User: How does this starting minibinder sit on bacterial exodeoxyribonuclease III?

Target: MKVAKTPIFISGARLSKKEPILFARWIDSDPSKSLGYRMRIATWNVNGLRARLDFVRAWLIEREPDVVGMQELKVQDADFPHELFTELGYEVVTHGQKSWNGVAIASRLPISVTDRGLPGQEDFGARLISAQVEHLNFTTVYCPNGKDIDHDDFPRKLAWYDTLIDYWSSRRDANEQAVLCGDFNIVPTALDSWQGEQADGHVFHSVEERERFARLMDCGLVDLYRAQHPDEQAFSWWDYRGGAFHRGQGLRIDFMLGSPSVRERLLDTRIDRDFRKKKEGLTASDHAPVITELA

Starting design: MISEEDIEDLLNQYIKLFGDLETPFDYDLDDDDEKISKELDLAIKLAKSGDPEDQKQAMAIFKAFLKKQIGFTDDDFE

In silico complex, binder last:
């Protein structure tokens, strides 16, 4: 397995994809010496990549993330539209399947896959991909939605989460810069639901789901949006039905979770509501991107 | 592959989770959410009627929704 090498990156420009070993290692190996350096990372459930090719292209052009985790691709790896991304300077690593699920990481920086899928959860679909991007371990997930409390998928969702917790906790180094992002299909608190406490106990809002989210956070993860906005009622998903987006009737189920060292780099995090809106004949995903700026 | 049973199961999940939601304001908005909402609401209403012809129409509407709004192609269906 080849270890990816980090290019020199200066203020929104890439000097070369070749690896001038001396310069790349000097600048990228010591973040304290990279004054003015910013990294833009994002997570986005695109709700069918093939329906959203031009929409995703517009977002990449306008927002210029350095790294984005995408979920619900709904396209297998062999059919993944790499040209859309490579034309814009992104390399994409994928873990997809036919028709359902699917996750990917697109990066303007050198990227090397470290894991595809959770061990022991292969039968529940393509839902996790992890990669190294410079000094950052970037993992994105599409967690099972569980369908409903009394559905057979609900205990499978809980078991999948138990496996995720084990996966994350067993792989941590002290001082590691790590991100776990994606669609978690869990509403952590009443503040994260337009219905507040009235939704407690329903799917996404159950004690069983919230206990697992809390255990995952206890692995040393910080919910970066909530850390920066402790009292803000804000959402990342709105049903297409019922005018939910216009009426503010949403859930916050998409997270950028960071290790403590990533939290120390946090400059800004926001939900990109503008990209939940229609764009010139193009239909948005029912999820907004979540964008985070790191020093 | 997406079978007819998969389509029906997904529609039933929509009905179970969202079928009892209050009907949105009946307003004419110039956005795609309203168009998507009307399509889904119609499919749900037809599926709940108990009429076999309405069920057939609900399935057809929902399959068209999957193609248009999610990006499935004929290769994804059985």
């Amino acid at each position: 397995m080849k270890v990816a090498k980090t290019p020199i990156f200066i203020s929104g420009a890439r000097l070369s994809k070749k690896e001038p070993i001396l310069f790349a290692r000097w600048i990228d190996s010591d973040p304290s010496k990279s004054l003015g350096y910013r990294m833009r990372i994002a997570t986005w459930n695109v709700n069918g990549l093939r329906a959203r090719l031009d929409f995703v292209r517009a977002w990449l052009i306008e927002r210029e993330p350095d790294v984005v985790g995408m979920q619900e691709l709904k396209v297998q790896d062999a059919d993944f539209p790499h040209e859309l991304f490579t034309e814009l300077g992104y390399e994409v690593v994928t873990h997809g399947q036919k028709s359902w699920n699917g996750v990917a990481i697109a990066s303007r920086l050198p990227i090397s896959v470290t894991d595809r899928g959770l061990p022991g959860q292969e039968d529940f679909g393509a839902r996790l991909i992890s990669a190294q991007v410079e000094h950052l371990n970037f993992t994105t997930v599409y967690c099972p939605n569980g369908k409903d409390i009394d559905h057979d998928d609900f205990p499978r969702k809980l078991a999948w989460y138990d496996t995720l917790i084990d996966y994350w906790s067993s792989r941590r180094d002290a001082n590691e810069q790590a991100v776990l992002c994606g669609d978690f299909n869990i509403v952590p608190t009443a503040l994260d639901s337009w219905q507040g406490e009235q939704a407690d106990g329903h799917v996404f809002h159950s004690v069983e789901e919230r206990e697992r989210f809390a255990r995952l956070m206890d692995c040393g993860l910080v919910d970066l949006y909530r850390a920066q906005h402790p009292d803000e009622q804000a959402f990342s998903w709105w049903d297409y039905r019922g005018g939910a987006f216009h009426r503010g009737q949403g859930l916050r189920i998409d997270f950028m979770l960071g290790s403590p060292s990533v939290r120390e780099r946090l400059l800004d995090t926001r939900i990109d509501r503008d990209f939940r809106k229609k764009k010139e004949g193009l239909t948005a995903s029912d999820h907004a991107p979540v964008i985070t700026e790191l020093a | 592959m997406i079978s007819e049973e998969d389509i029906e199961d997904l529609l039933n999940q929509y009905i179970k989770l969202f079928g009892d939601l209050e009907t949105p304001f009946d307003y004419d908005l110039d956005d795609d959410d309203e168009k998507i909402s009307k399509e889904l609401d119609l499919a749900i209403k037809l599926a709940k009627s108990g009429d076999p012809e309405d069920q057939k129409q609900a399935m057809a509407i929902f399959k068209a929704f999957l193609k248009k709004q999610i990006g499935f192609t004929d290769d994804d269906f059985e």

Model: Its first helix runs past target Trp100, Lys147 and Val203. Its second lies against target Tyr240 and Arg241, while its third helix and tail reach target Arg50, Arg52 and Lys74. All structures and binding effects here are computed, not measured, and may be mistaken.

User: The first trial is I44V, where binder Ile44 rests against target Arg241. Would it bind any differently?

Model: No, essentially no differently, by prediction. The shorter valine only grazes Arg241, suggesting that close packing here is dispensable. The start remains the incumbent, the best design so far.

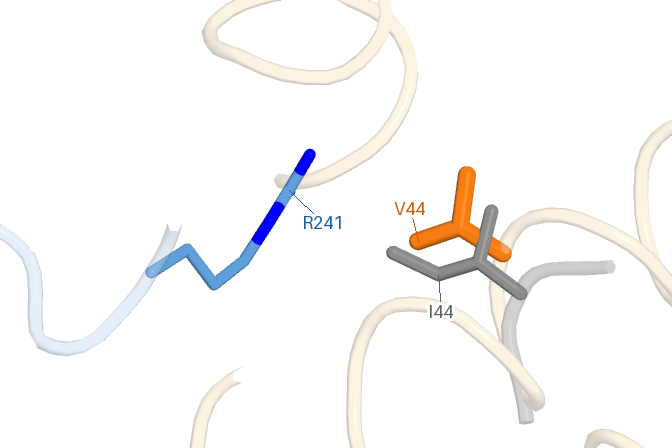
I44V beside target Arg241, with the old side chain gray, the new one orange and target residues blue. Throughout, dashed lines are the polar contacts of just the one model drawn; the text goes by what most predictions agree on, which may be fewer bonds.

User: Binder Gln13 touches target Lys147. Describe the binding consequence of Q13S.

Model: Improvement, as predicted. Serine keeps that contact, and binder Asp9 gains a hydrogen bond to target His151. A smaller side chain may let the helix settle against this loop. Q13S is carried forward.

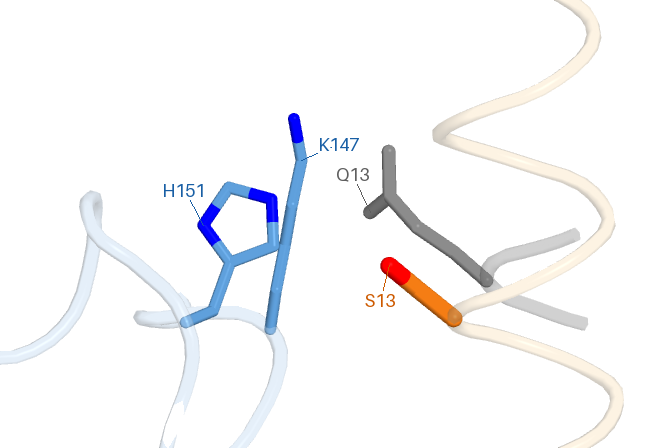
Q13S with target Lys147 and His151.

User: Binder Asp9 also forms a salt bridge with target Lys147, and binder Phe25 lies on target Gly242 and Gly243. What does D9H+F25T do to engagement?

Model: Weaker engagement is predicted. Neither replacement holds a steady contact. Losing the charge pair is a plausible cause, though the lost aromatic packing could contribute.

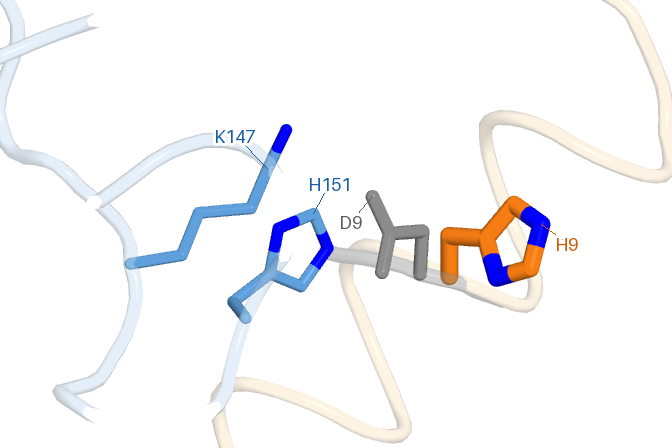
D9H with target Lys147 and His151.

User: Binder Tyr14 contacts target Asp239 and Arg241, binder Leu17 touches target Val203, and binder Asp31 hydrogen-bonds to target His246. Good or bad for binding: Y14K+L17H+D31R?

Model: Bad, in the prediction. His17 gains a hydrogen bond to the target's Lys147 backbone, but Lys14 and Arg31 lose their predecessors' hydrogen bonds. Added positive charge may also suit this basic surface poorly.

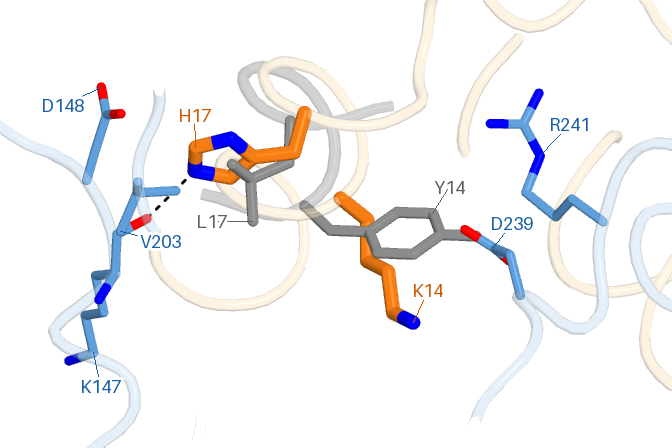
Y14K+L17H among target Lys147, Val203, Asp239 and Arg241.

User: Binder Gln69 hydrogen-bonds through its backbone to target Arg52. True or false: Q69N would favor binding.

Model: False; predicted binding is about the same. Asparagine keeps the bond, presumably because it needs no particular side chain. The incumbent stays.

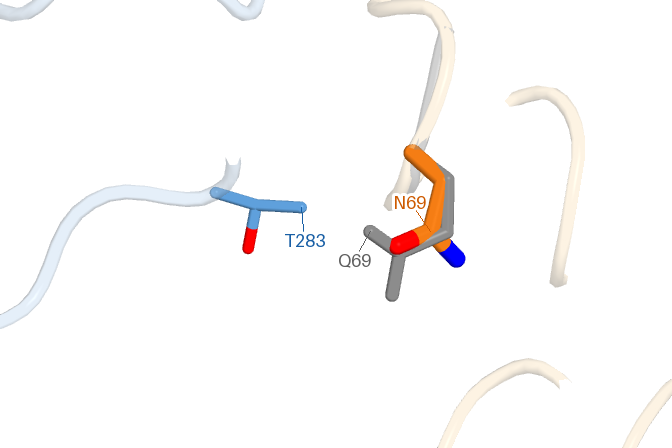
Q69N near target Thr283.

User: Binder Asp41 forms a salt bridge with target Arg241. Would D41V alter binding?

Model: Yes, it is predicted to bind far more weakly. No reliable placement emerges, so new contacts are unknown. Valine cannot pair with arginine's charge, which suggests that this bridge anchors the second helix.

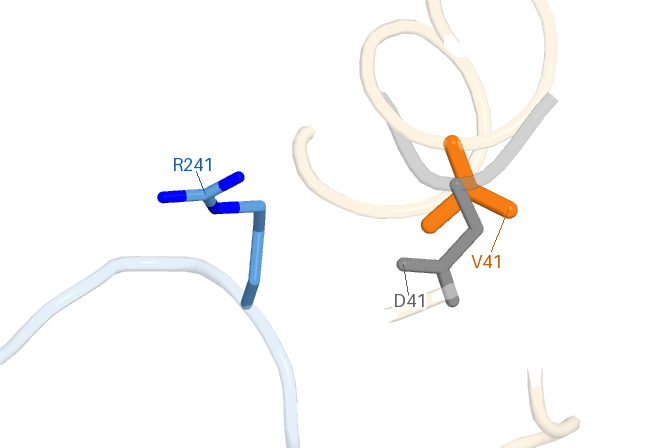
D41V with target Arg241.

User: Binder Tyr27 touches target His246 and Arg247, and binder Ile70 touches target Lys74. A verdict on Y27Q+I70F?

Model: Decline, as modelled. Phe70 reaches target Asn47, Lys74 and Trp100, but Gln27 has no stable partner, and binder Tyr14 loses its hydrogen bond to target Asp239. The bulky ring might disturb the seating, though neither change is isolated.

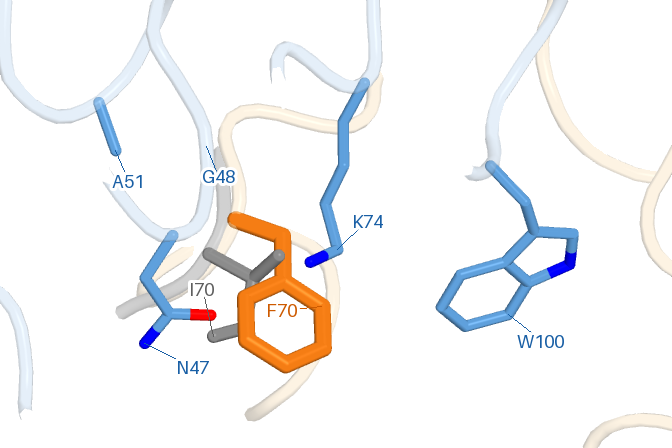
I70F among target Asn47, Lys74 and Trp100.

User: Binder Ile2 sits against target Ser99 and Trp100. Predict the consequence of I2F for engagement.

Model: Weaker engagement is expected. Phenylalanine keeps both partners, yet binder Asp6, Tyr14 and Leu17 lose packing against the target. Accommodating the ring may displace the first helix.

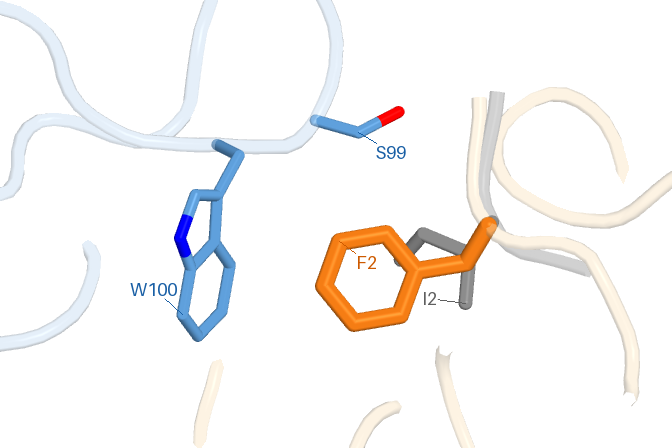
I2F with target Ser99 and Trp100.

User: Binder Asp26, in a loop, has no lasting target contact. Good or bad: D26E?

Model: Bad for predicted binding. Glutamate finds no partner either, so local contacts don't explain it. Farther away, binder Asp9 loses its bonds to target Lys147 and His151, hinting at an indirect effect.

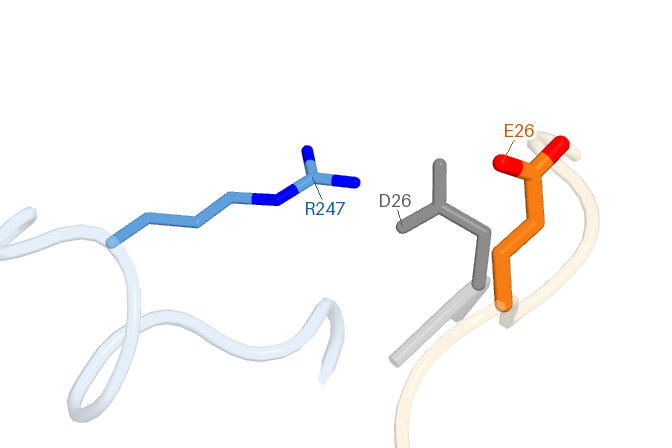
D26E near target Arg247.

User: Binder Ser13 touches target Lys147, while binder Ser37 touches target Arg241 and hydrogen-bonds to the target's Gly242 backbone. True or false: S13F+S37N would favor binding.

Model: False; it is predicted to disfavor binding greatly. Phe13 adds contact with target Phe204, but Asn37 loses the backbone bond, and binder Tyr14 leaves target Asp239. Either site may need a small residue.

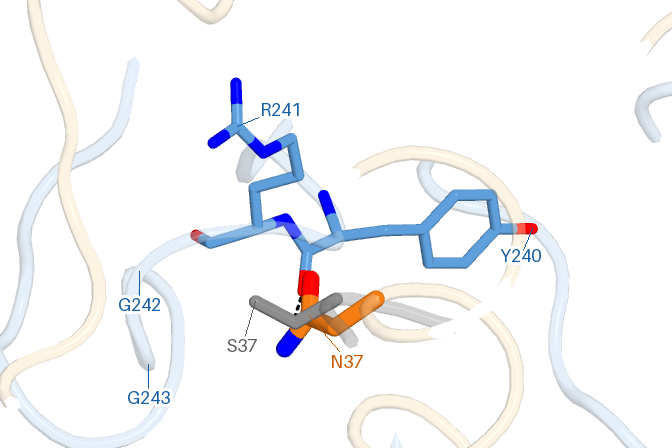
S37N with target Tyr240, Arg241, Gly242 and Gly243.

User: Binder Leu17 touches target Val203, and binder Asp33 touches target Tyr240 and pairs with target Arg276. Would L17Q+D33E bind differently from the incumbent?

Model: Yes, more strongly, by prediction. Gln17 hydrogen-bonds to target Asn145 and the Lys147 backbone while lying against target Val203 and Phe204. Glu33 keeps the same partners. The new amide seems the likelier contributor, though untested alone. Both changes join Q13S.

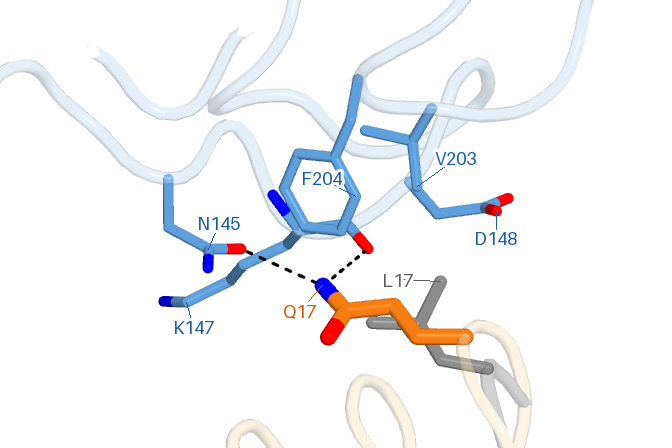
L17Q among target Asn145, Lys147, Val203 and Phe204.

User: Binder Met1 touches target Lys98, and binder Ser13 still meets target Lys147. A verdict on M1F+S13N?

Model: Decline, and a large one in the prediction. Both contacts survive, though binder Gln17 loses packing against target Lys147. That fits a preference for a small residue at 13, but hardly explains the size of the drop, and Phe1 may share the blame.

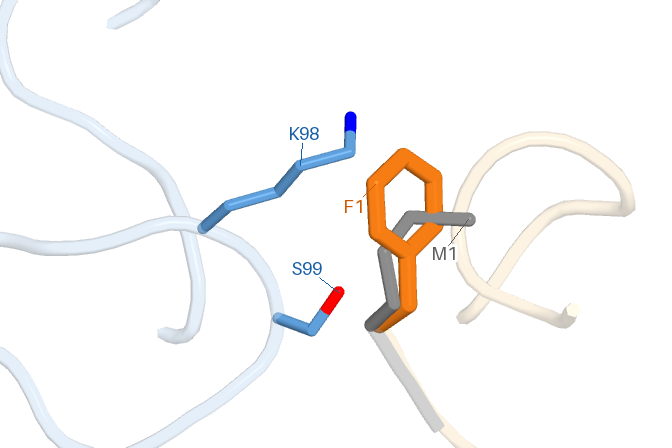
M1F with target Lys98 and Ser99.

User: Binder Asp28 grazes target His246, binder Ile44 meets target Arg241, and binder Gln69 now contacts target Tyr240 and Thr283 besides Arg52. What do you predict for D28G+I44V+Q69N?

Model: Probably no change in computed engagement. Gly28 loses contact, Val44 only brushes Arg241, and Asn69 retains just the backbone bond. The lost contacts appear peripheral. The incumbent stays.

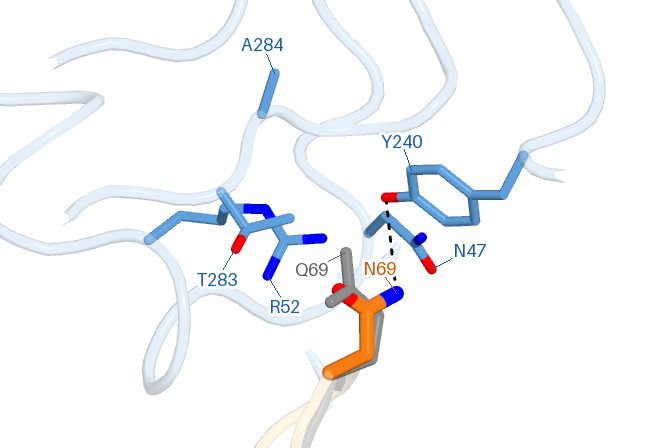
Q69N with target Arg52, Tyr240 and Thr283.

User: Binder Leu21, Tyr27 and Ile70 touch target Trp194, Gly242 and Lys74, respectively. Good or bad: L21R+Y27P+I70Q?

Model: Good for predicted binding. Arg21 keeps Trp194, forms a salt bridge with target Asp239, and hydrogen-bonds to target Gln249 and the Arg241 backbone. Gln70 hydrogen-bonds to target Asn47 and Lys74, while Pro27 has no steady contact. The new bonds plausibly outweigh Arg21's repulsion from target Arg241 and Arg247. All three changes are kept, with individual credit unresolved.

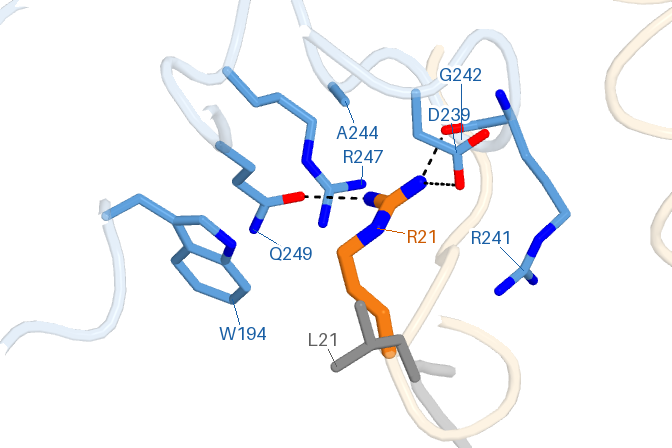
L21R among target Trp194, Asp239, Arg241 and Gln249.

User: Binder Gln17 bridges the target loops bearing Asn145 and Val203. Binder Leu29 skims target Gly243 and His246, and binder Asp75 skims target Lys98. True or false: Q17N+L29Q+D75P would favor binding.

Model: False; predicted binding is far weaker, and the binder shifts. Gln29 bonds to the target's Tyr240 backbone, but Asn17 keeps only its bond to the target's Lys147 backbone. Asparagine may be too short to span both loops, and proline may distort the tail.

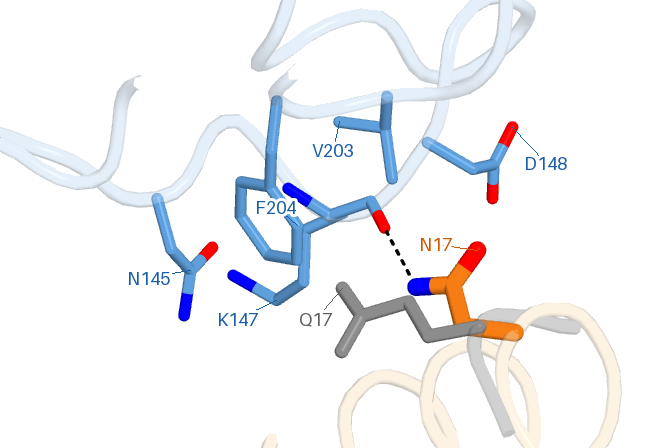
Q17N among target Asn145, Lys147, Val203 and Phe204.

User: Which design comes out best, and what does this target want?

Model: The incumbent carrying Q13S+L17Q+L21R+Y27P+D33E+I70Q is predicted to bind far better than the start, with a confidently modelled interface.

Final design: MISEEDIEDLLNSYIKQFGDRETPFDPDLDDDEEKISKELDLAIKLAKSGDPEDQKQAMAIFKAFLKKQQGFTDDDFE

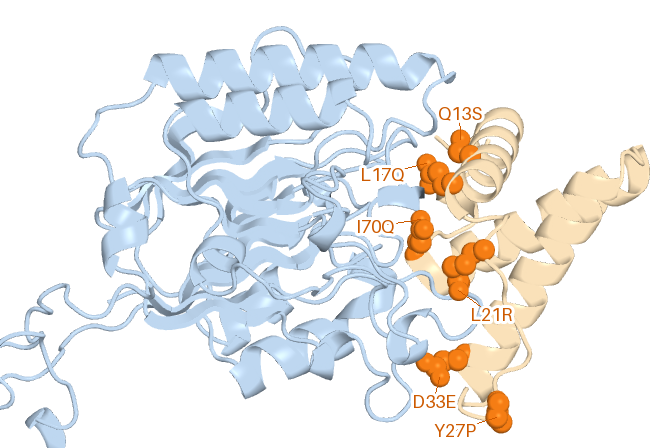
The final complex, with the target pale blue, the binder pale orange and side chains that differ from the start as orange spheres.

The predictions favor acidic binder residues facing the target's positive charges: Asp41 at Arg241 and, less certainly, Asp9 at Lys147. They favor small serine at binder position 13, and perhaps 37, with isoleucine at 2 against target Trp100.

On the evidence of combined changes, they also favor long polar side chains that both pack and hydrogen-bond: binder Gln17 between target Asn145 and Phe204, binder Arg21 and Tyr14 at target Asp239, and binder Gln70 at target Asn47 and Lys74.

Binder positions 44 and 69 tolerate slight shortening. The predictions argue against removing the Asp41 charge, lengthening Asp26 or placing phenylalanine at 2, and more tentatively against enlarging Ser13, shortening Gln17 or placing a ring at 70.